# A minibinder against a Photorhabdus luminescens protein

Target sequence: MPGGILRKGSLLIPSGYTDHLYIICCDPVFYPKKTKTCFLAVNISSLKLDIPYDRTCILNCGDHPFIRHPSFVFYGRADIFGSVTVEQHMAAGDIKIHEPCGDSVFDRILSGFDISPHVTLEIRNFYKKYCIN

Starting binder sequence: MKYKIYVEEGATYTLKGNKVTVKFDKDISLDIDLSDDDYVTVTLKRNGKVKISKEISKSLYDSPGVMFVGVFLFDDKFARSYSVTVKRE

Backbone model:
Amino acid sequence: MPGGILRKGSLLIPSGYTDHLYIICCDPVFYPKKTKTCFLAVNISSLKLDIPYDRTCILNCGDHPFIRHPSFVFYGRADIFGSVTVEQHMAAGDIKIHEPCGDSVFDRILSGFDISPHVTLEIRNFYKKYCIN
Amino acid sequence: MKYKIYVEEGATYTLKGNKVTVKFDKDISLDIDLSDDDYVTVTLKRNGKVKISKEISKSLYDSPGVMFVGVFLFDDKFARSYSVTVKRE
Repeated sequence: MPGGILRKGSLLIPSGYTDHLYIICCDPVFYPKKTKTCFLAVNISSLKLDIPYDRTCILNCGDHPFIRHPSFVFYGRADIFGSVTVEQHMAAGDIKIHEPCGDSVFDRILSGFDISPHVTLEIRNFYKKYCIN
Repeated sequence: MKYKIYVEEGATYTLKGNKVTVKFDKDISLDIDLSDDDYVTVTLKRNGKVKISKEISKSLYDSPGVMFVGVFLFDDKFARSYSVTVKRE
């Protein structure tokens, strides 16, 4: 049963001709730098032959209902989203809610923010301040 | 220095020297300027107008030799993410 924008939640965000899975890393919080309520989310992308990928956190079929092929957590594509803007696109039907991430898989995804060399400073700071306590 | 560029399905790119242009759909483009020694400049344009500009440290290249660029644009038509991967050969 999909919920709103909540920690461990999942969003389907369109990219090209398909939807892409994003895992919500925290409940929405007031983010002073943007002066609005925001949340961190991270992309899950399929492994493709001969295409480089972030090796930090590899997910497989069964780790989430949307994952049907070996996939990686795309930490370089993580972003801090404005919750009102996302809600507006959800109401318009552009962004969809999907089943929440299970606890074990979520913990693996979240810990990767400390490991991946592709996490930018702003994302790491947001993760540490708002996502791990 | 030689670069290999990976774009998402439906996108195209050109690479001239140290400058990459990626076209997503008819009205969205991403410019990636690799000319500076320390930083990569990434610029997202819609209809030729700059919407997002950021700098990414080249030190990210040295550790795995690959840079992942993700950019989000929320506009009046739809919310969409864009990505490009740059590999240093």

The target is a protein, or possibly one domain of a protein, encoded in genome segment 11/17 of Photorhabdus luminescens subsp. laumondii TTO1. The site spans a strand face (Tyr22, Asp79, Phe81), a helix (Thr85, His89) and loops carrying Pro14, Pro52, Phe74, Arg77 and His118. The 89-residue binder meets it mainly through strands 7 and 8.

All structures here are modeled, so every effect on binding is a prediction rather than a measurement. Each step changes binder residues in the baseline, the best design up to that point.

## Strands 7 and 8

Step 1, Ala79Thr + Ser81Tyr, ranks worse. In strand 8, Ala79 rests against target His89, while Ser81 hydrogen bonds to target Ser15, Tyr22 and Arg77. The variant has no reliable modeled placement. A tyrosine ring may crowd the serine's polar niche, though the two changes cannot be separated.

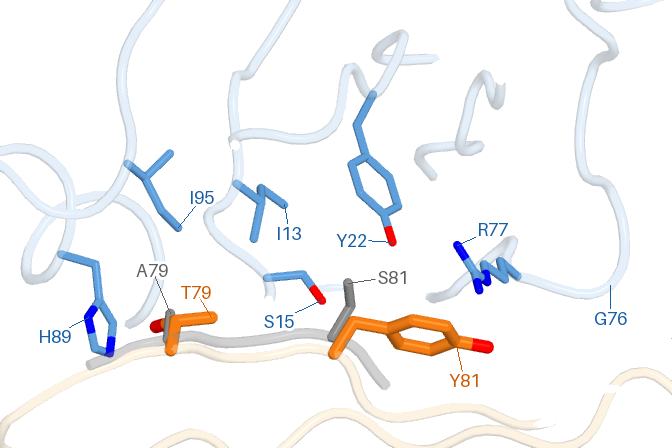
Ser81Tyr + Ala79Thr near target Tyr22, Arg77 and His89, with old side chains gray, new ones orange and target residues blue. Dashes in these pictures mark polar contacts in a single prediction; a bond that most other predictions lack is treated as absent in the text.

Step 2, Phe72Ile + Phe74Met + Ser83Val, greatly increases predicted affinity. In strand 7, Ile72 keeps the old ring's contacts with target Tyr22, Asp79 and Phe81. Met74 retains target Phe81, Thr85 and Ile95 and adds Val86. In strand 8, Val83 reaches target Phe74 as well as Arg77. Aliphatic side chains may fit this surface more closely, but the credit is shared. All three enter the baseline.

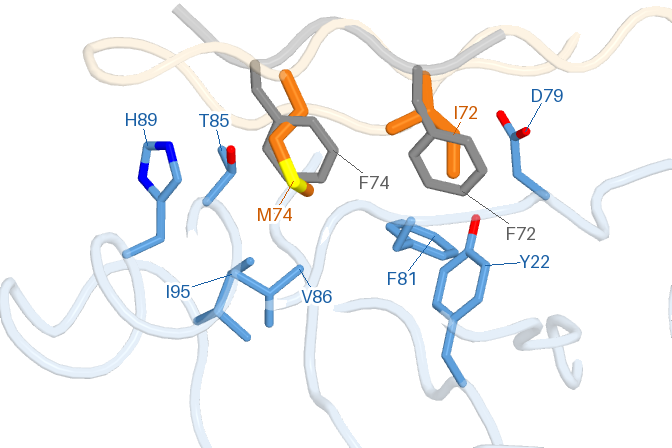
Phe74Met + Phe72Ile beside target Tyr22, Asp79, Phe81 and Val86.

Step 3, Phe68Tyr + Gly70Ala + Ser81His, ranks far worse. In the baseline, strand 7's Phe68 nestles among target Pro52, Tyr53, Phe74 and His118, Gly70 skims target Gly76, and Ser81 holds its hydrogen bonds. No dependable pose emerges for the variant. Every change adds bulk, so crowding is plausible, but its source is unclear.

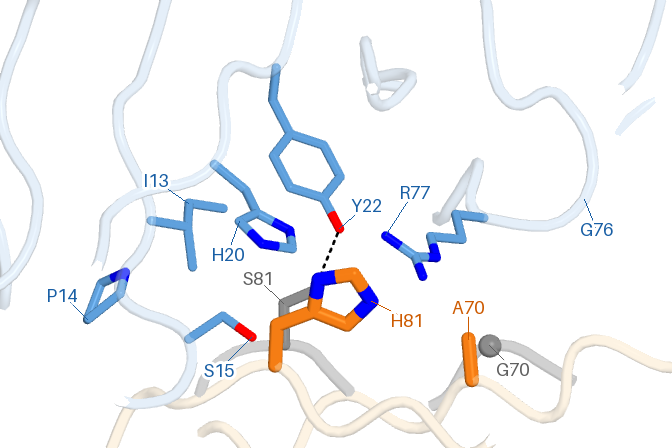
Ser81His + Gly70Ala near target Tyr22, Gly76 and Arg77.

Step 4, Gly70Ser, is predicted to bind better. Where glycine only grazes target Gly76, serine lies against target Arg77. It probably fills a small gap, and may also steady the strand, since glycine favors strands poorly. Ser70 is carried forward.

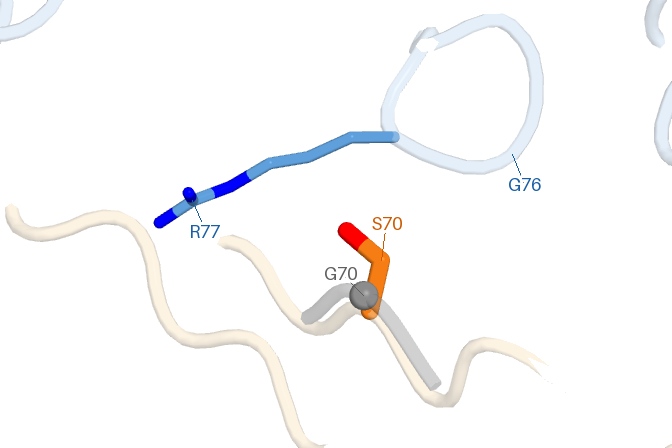
Gly70Ser beside target Gly76 and Arg77.

## The Pro52 and His89 regions of the target

Step 5, Phe68Ser, sharply decreases predicted affinity. With the ring gone from between target Pro52, Tyr53, Phe74 and His118, the binder's position becomes uncertain. Because this change stands alone, it marks Phe68 as a likely anchor, covering a surface that serine is too small to fill.

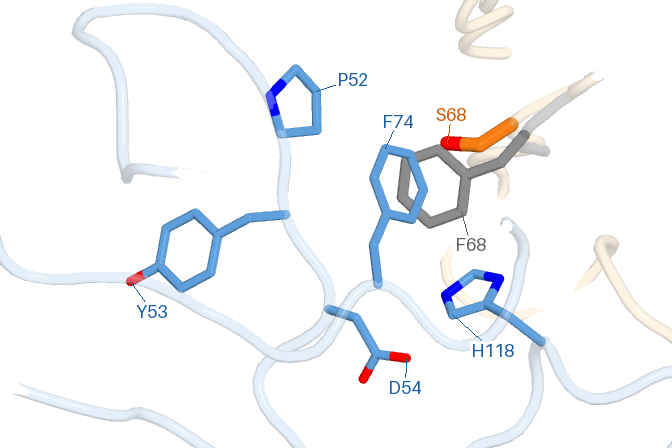
Phe68Ser among target Pro52, Tyr53, Phe74 and His118.

Step 6, Phe78Leu, leaves predicted affinity about the same. Both side chains at this strand 8 position only brush target His89, which suggests it contributes little. Binder Met74 touches target Val86 again in this model, without evident benefit. Phe78 stays.

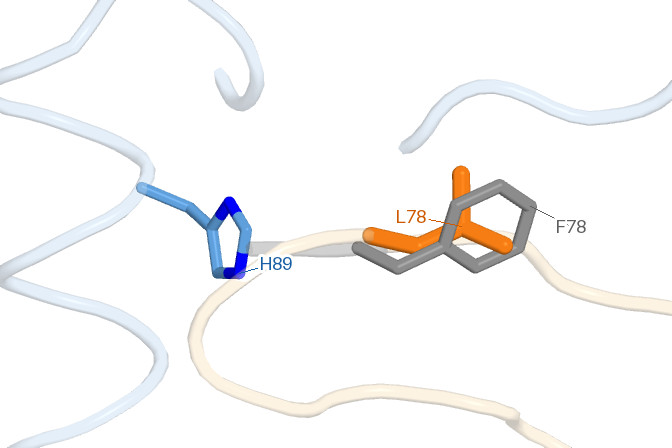
Phe78Leu next to target His89.

Step 7, Phe68Leu + Ala79Asn + Tyr82Leu, gives a much poorer predicted binder. It removes the ring at 68, puts an amide where Ala79 meets target His89 and Ile95, and replaces a strand 8 tyrosine that hardly reaches target Arg77. The complex cannot be modeled with confidence. Step 5 makes the lost ring a suspect, although the other changes may contribute.

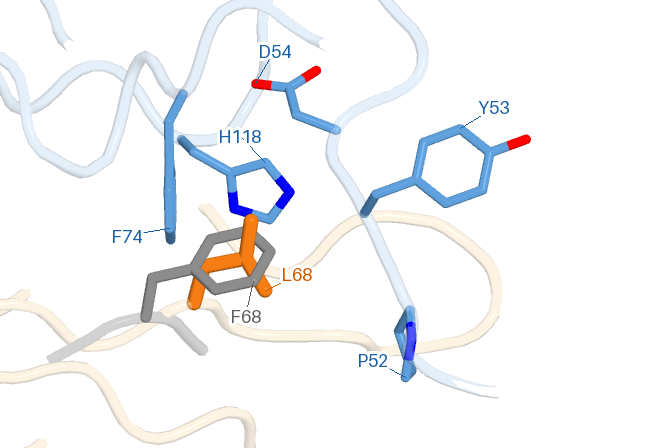
Phe68Leu among target Pro52, Tyr53, Phe74 and His118.

Step 8, Phe68Lys + Ala79Met + Ser81Asp, is predicted to destabilize the complex severely, and again no trustworthy pose results. Lysine brings charge to the ring's largely nonpolar seat, and methionine needs more room by target His89 and Ile95. Aspartate might seem a match for target Arg77, but it cannot donate a hydrogen bond as serine's hydroxyl can. Any of these could be responsible.

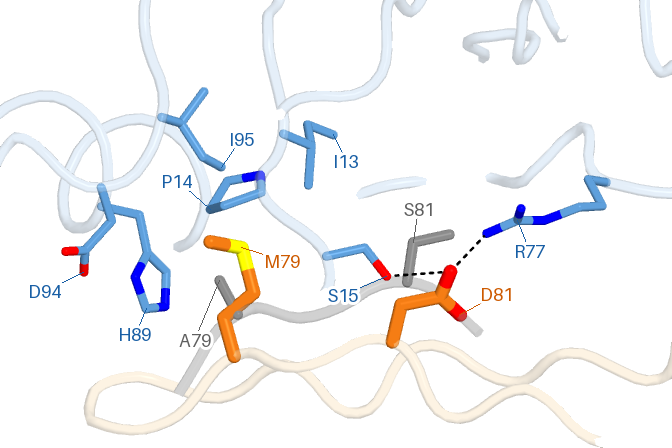
Ala79Met + Ser81Asp near target Ser15, Arg77, His89 and Ile95.

Step 9, Ala79Lys + Arg80Lys, ranks far worse. Lys79 keeps target His89 and forms a salt bridge with target Asp94, but gives up Ile95. Arg80 lies against target Pro14, whereas Lys80 only skirts Pro14 and Gly16. Elsewhere, binder Met74 gains target His89 and binder Glu8 loses its hydrogen bond to target Ser15. The salt bridge apparently cannot repay the lost nonpolar contact.

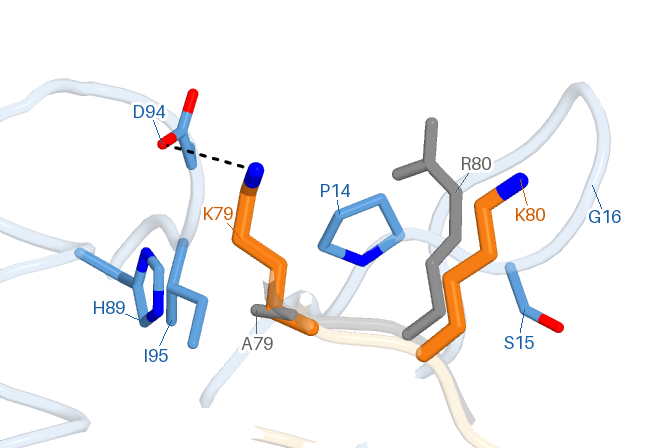
Ala79Lys + Arg80Lys near target Pro14, His89, Asp94 and Ile95.

## The binder's first loop and central strands

Step 10, Glu9Gln, makes no real difference to predicted binding. Glu9 has no steady partner, while glutamine leans on target Tyr17. Binder Arg80 gains target Gly16, and the bond from binder Glu8 to target Ser15 disappears. These peripheral shifts may cancel, and Glu9 stays.

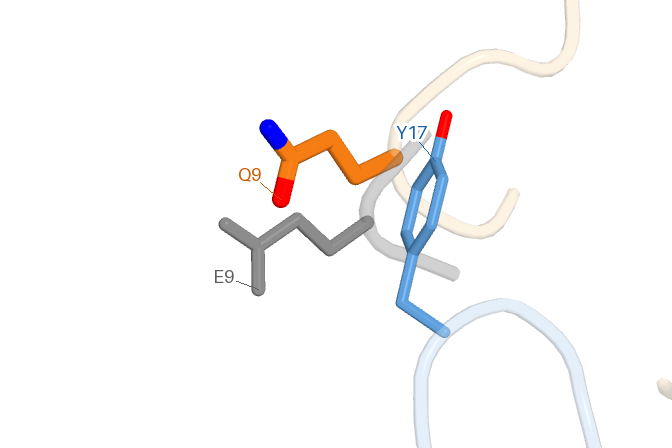
Glu9Gln beside target Tyr17.

Step 11, Phe68His + Ile72Leu + Ala79Ile, ranks about level with the baseline. His68 holds target Phe74 and His118 but lets go of Pro52 and Tyr53. Leu72 matches isoleucine against target Asp79 and Phe81, and Ile79 adds target Phe81 to His89 and Ile95. Glu8 again loses its bond. A flat ring of similar size may partly substitute at 68, or a gain at 79 may mask a loss. None of the changes is kept.

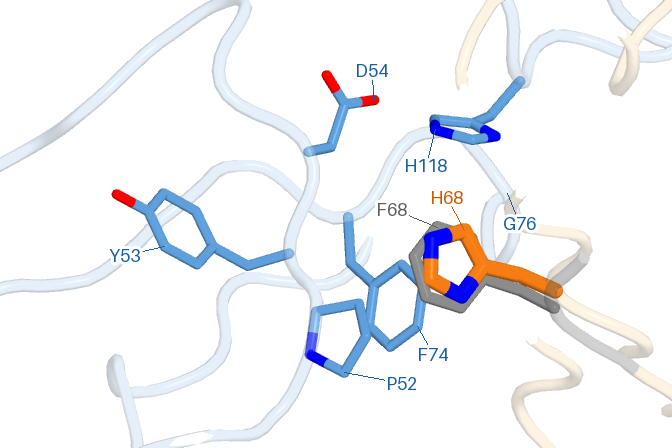
Phe68His among target Pro52, Tyr53, Phe74 and His118.

Step 12, Ala79Val + Tyr82Phe, is predicted to stabilize the complex. Val79 keeps target His89 and Ile95 and also reaches Pro14, while Phe82 remains as marginal to target Arg77 as tyrosine. Binder Glu9 gains target Tyr17 and binder Met74 gains target Val86 and His89, although Glu8 and Ser81 lose hydrogen bonds to target Ser15. The contacts point to valine's fuller nonpolar fit, but it is not tested alone. Both changes join the baseline.

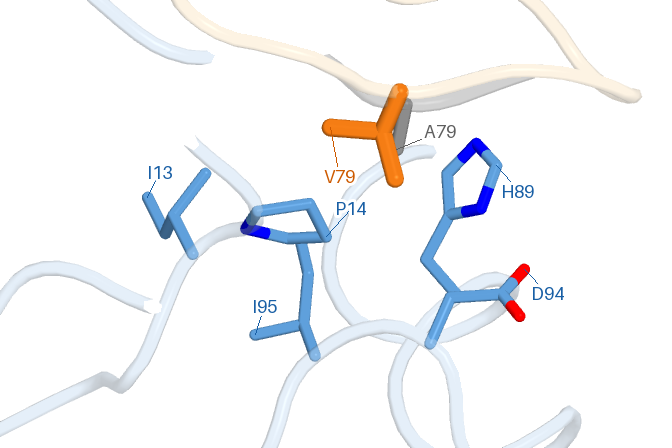
Ala79Val near target Pro14, His89 and Ile95.

## The target loop from Ile51 to Arg55

Step 13, Tyr6His, yields a poorer predicted binder. Either ring in strand 1 sits against target Ile51 and Pro52, and binder Ser81 even regains its backbone bond to target Ser15. The contacts therefore do not explain the drop. The smaller, more polar histidine may simply cover this nonpolar patch less well.

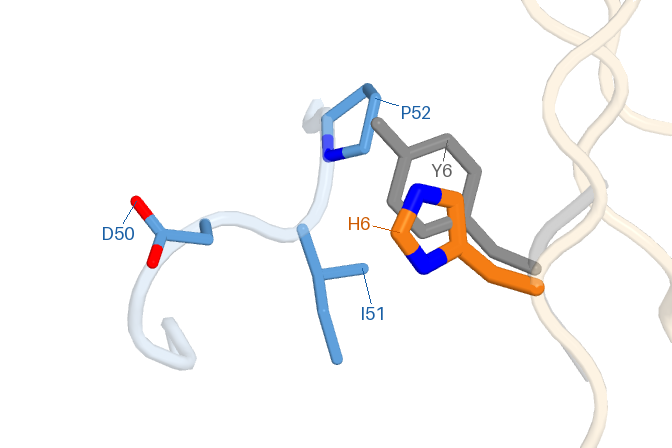
Tyr6His beside target Asp50, Ile51 and Pro52.

Step 14, Pro64Asp, increases predicted affinity. This loop residue trades contact with target His118 for a salt bridge to target Arg55. Nearby, binder Asp62 now meets target Pro117 and His118, hydrogen bonding to the latter. Both charge pairing and a loop freed from proline's constraint could help. Asp64 is carried forward.

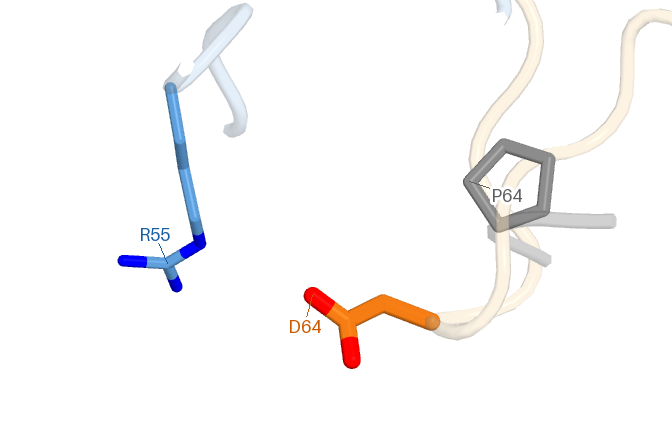
Pro64Asp near target Arg55, with the old binder laid onto the new pose.

## Target Tyr17 and the strand face

Step 15, Gly10Ala, leaves the ranking essentially unchanged. The added methyl turns this loop's faint touch on target Tyr17 into a firmer contact. As in step 10, reaching that tyrosine seems to bring little, and Gly10 stays.

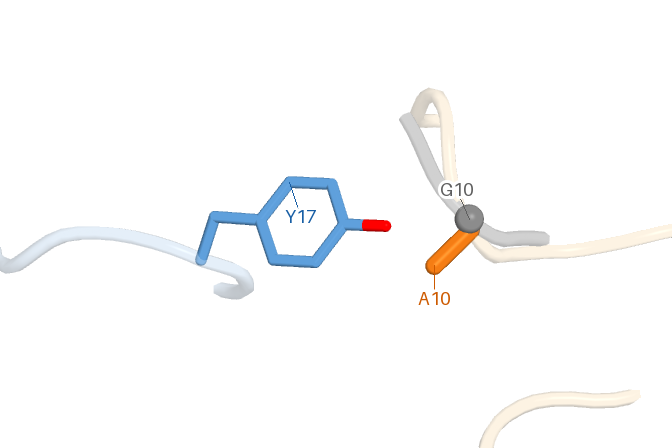
Gly10Ala beside target Tyr17.

Step 16, Ile72Asp + Val83Pro, is predicted to bind far worse. Asp72 loses target Phe81 and puts its negative charge close to target Asp79. Pro83 keeps target Arg77 but loses target Phe74, and proline lacks the backbone NH used in strand pairing. Binder Val79 and Met74 also lose target Ile95 and His89, respectively, despite small gains elsewhere. Repulsion and strand distortion are both plausible causes.

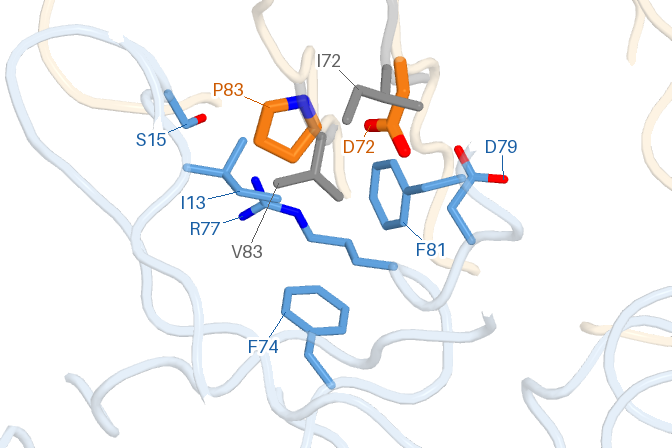
Ile72Asp + Val83Pro near target Phe74, Arg77, Asp79 and Phe81.

## What the target wants from a binder

The best design comes from step 14 and carries Pro64Asp + Gly70Ser + Phe72Ile + Phe74Met + Ala79Val + Tyr82Phe + Ser83Val. It ranks far better than the start, with a confidently modeled interface.

Final binder sequence: MKYKIYVEEGATYTLKGNKVTVKFDKDISLDIDLSDDDYVTVTLKRNGKVKISKEISKSLYDSDGVMFVSVILMDDKFVRSFVVTVKRE

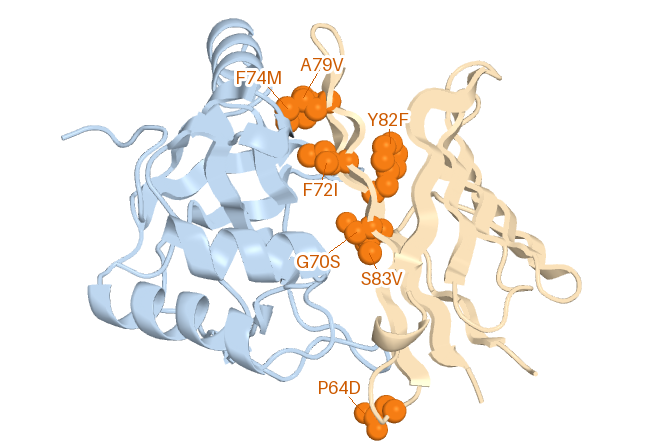
The final complex, with the target pale blue, the binder pale orange and side chains that differ from the start as orange spheres.

The predictions favor a nonpolar face on binder strands 7 and 8. Phe68 supplies a ring between target Pro52, Tyr53, Phe74 and His118. Aliphatic residues suit the rest: Ile72 against target Phe81, Met74 along the target helix, Val79 by target Pro14, His89 and Ile95, and Val83 by target Phe74. Small serines at binder positions 70 and 81 suit target Arg77, with Ser81 also bonding to target Pro14 and Tyr22. At the rim, the models prefer tyrosine over histidine at binder position 6, and aspartate at 64 opposite target Arg55. The changes tried at binder positions 9, 10 and 78 matter little.

The predictions argue most directly against shrinking Phe68 to serine. On evidence from combined changes, they also disfavor bulk or charge at binder position 81, lysines at 79 and 80, an acid facing target Asp79, and proline within strand 8.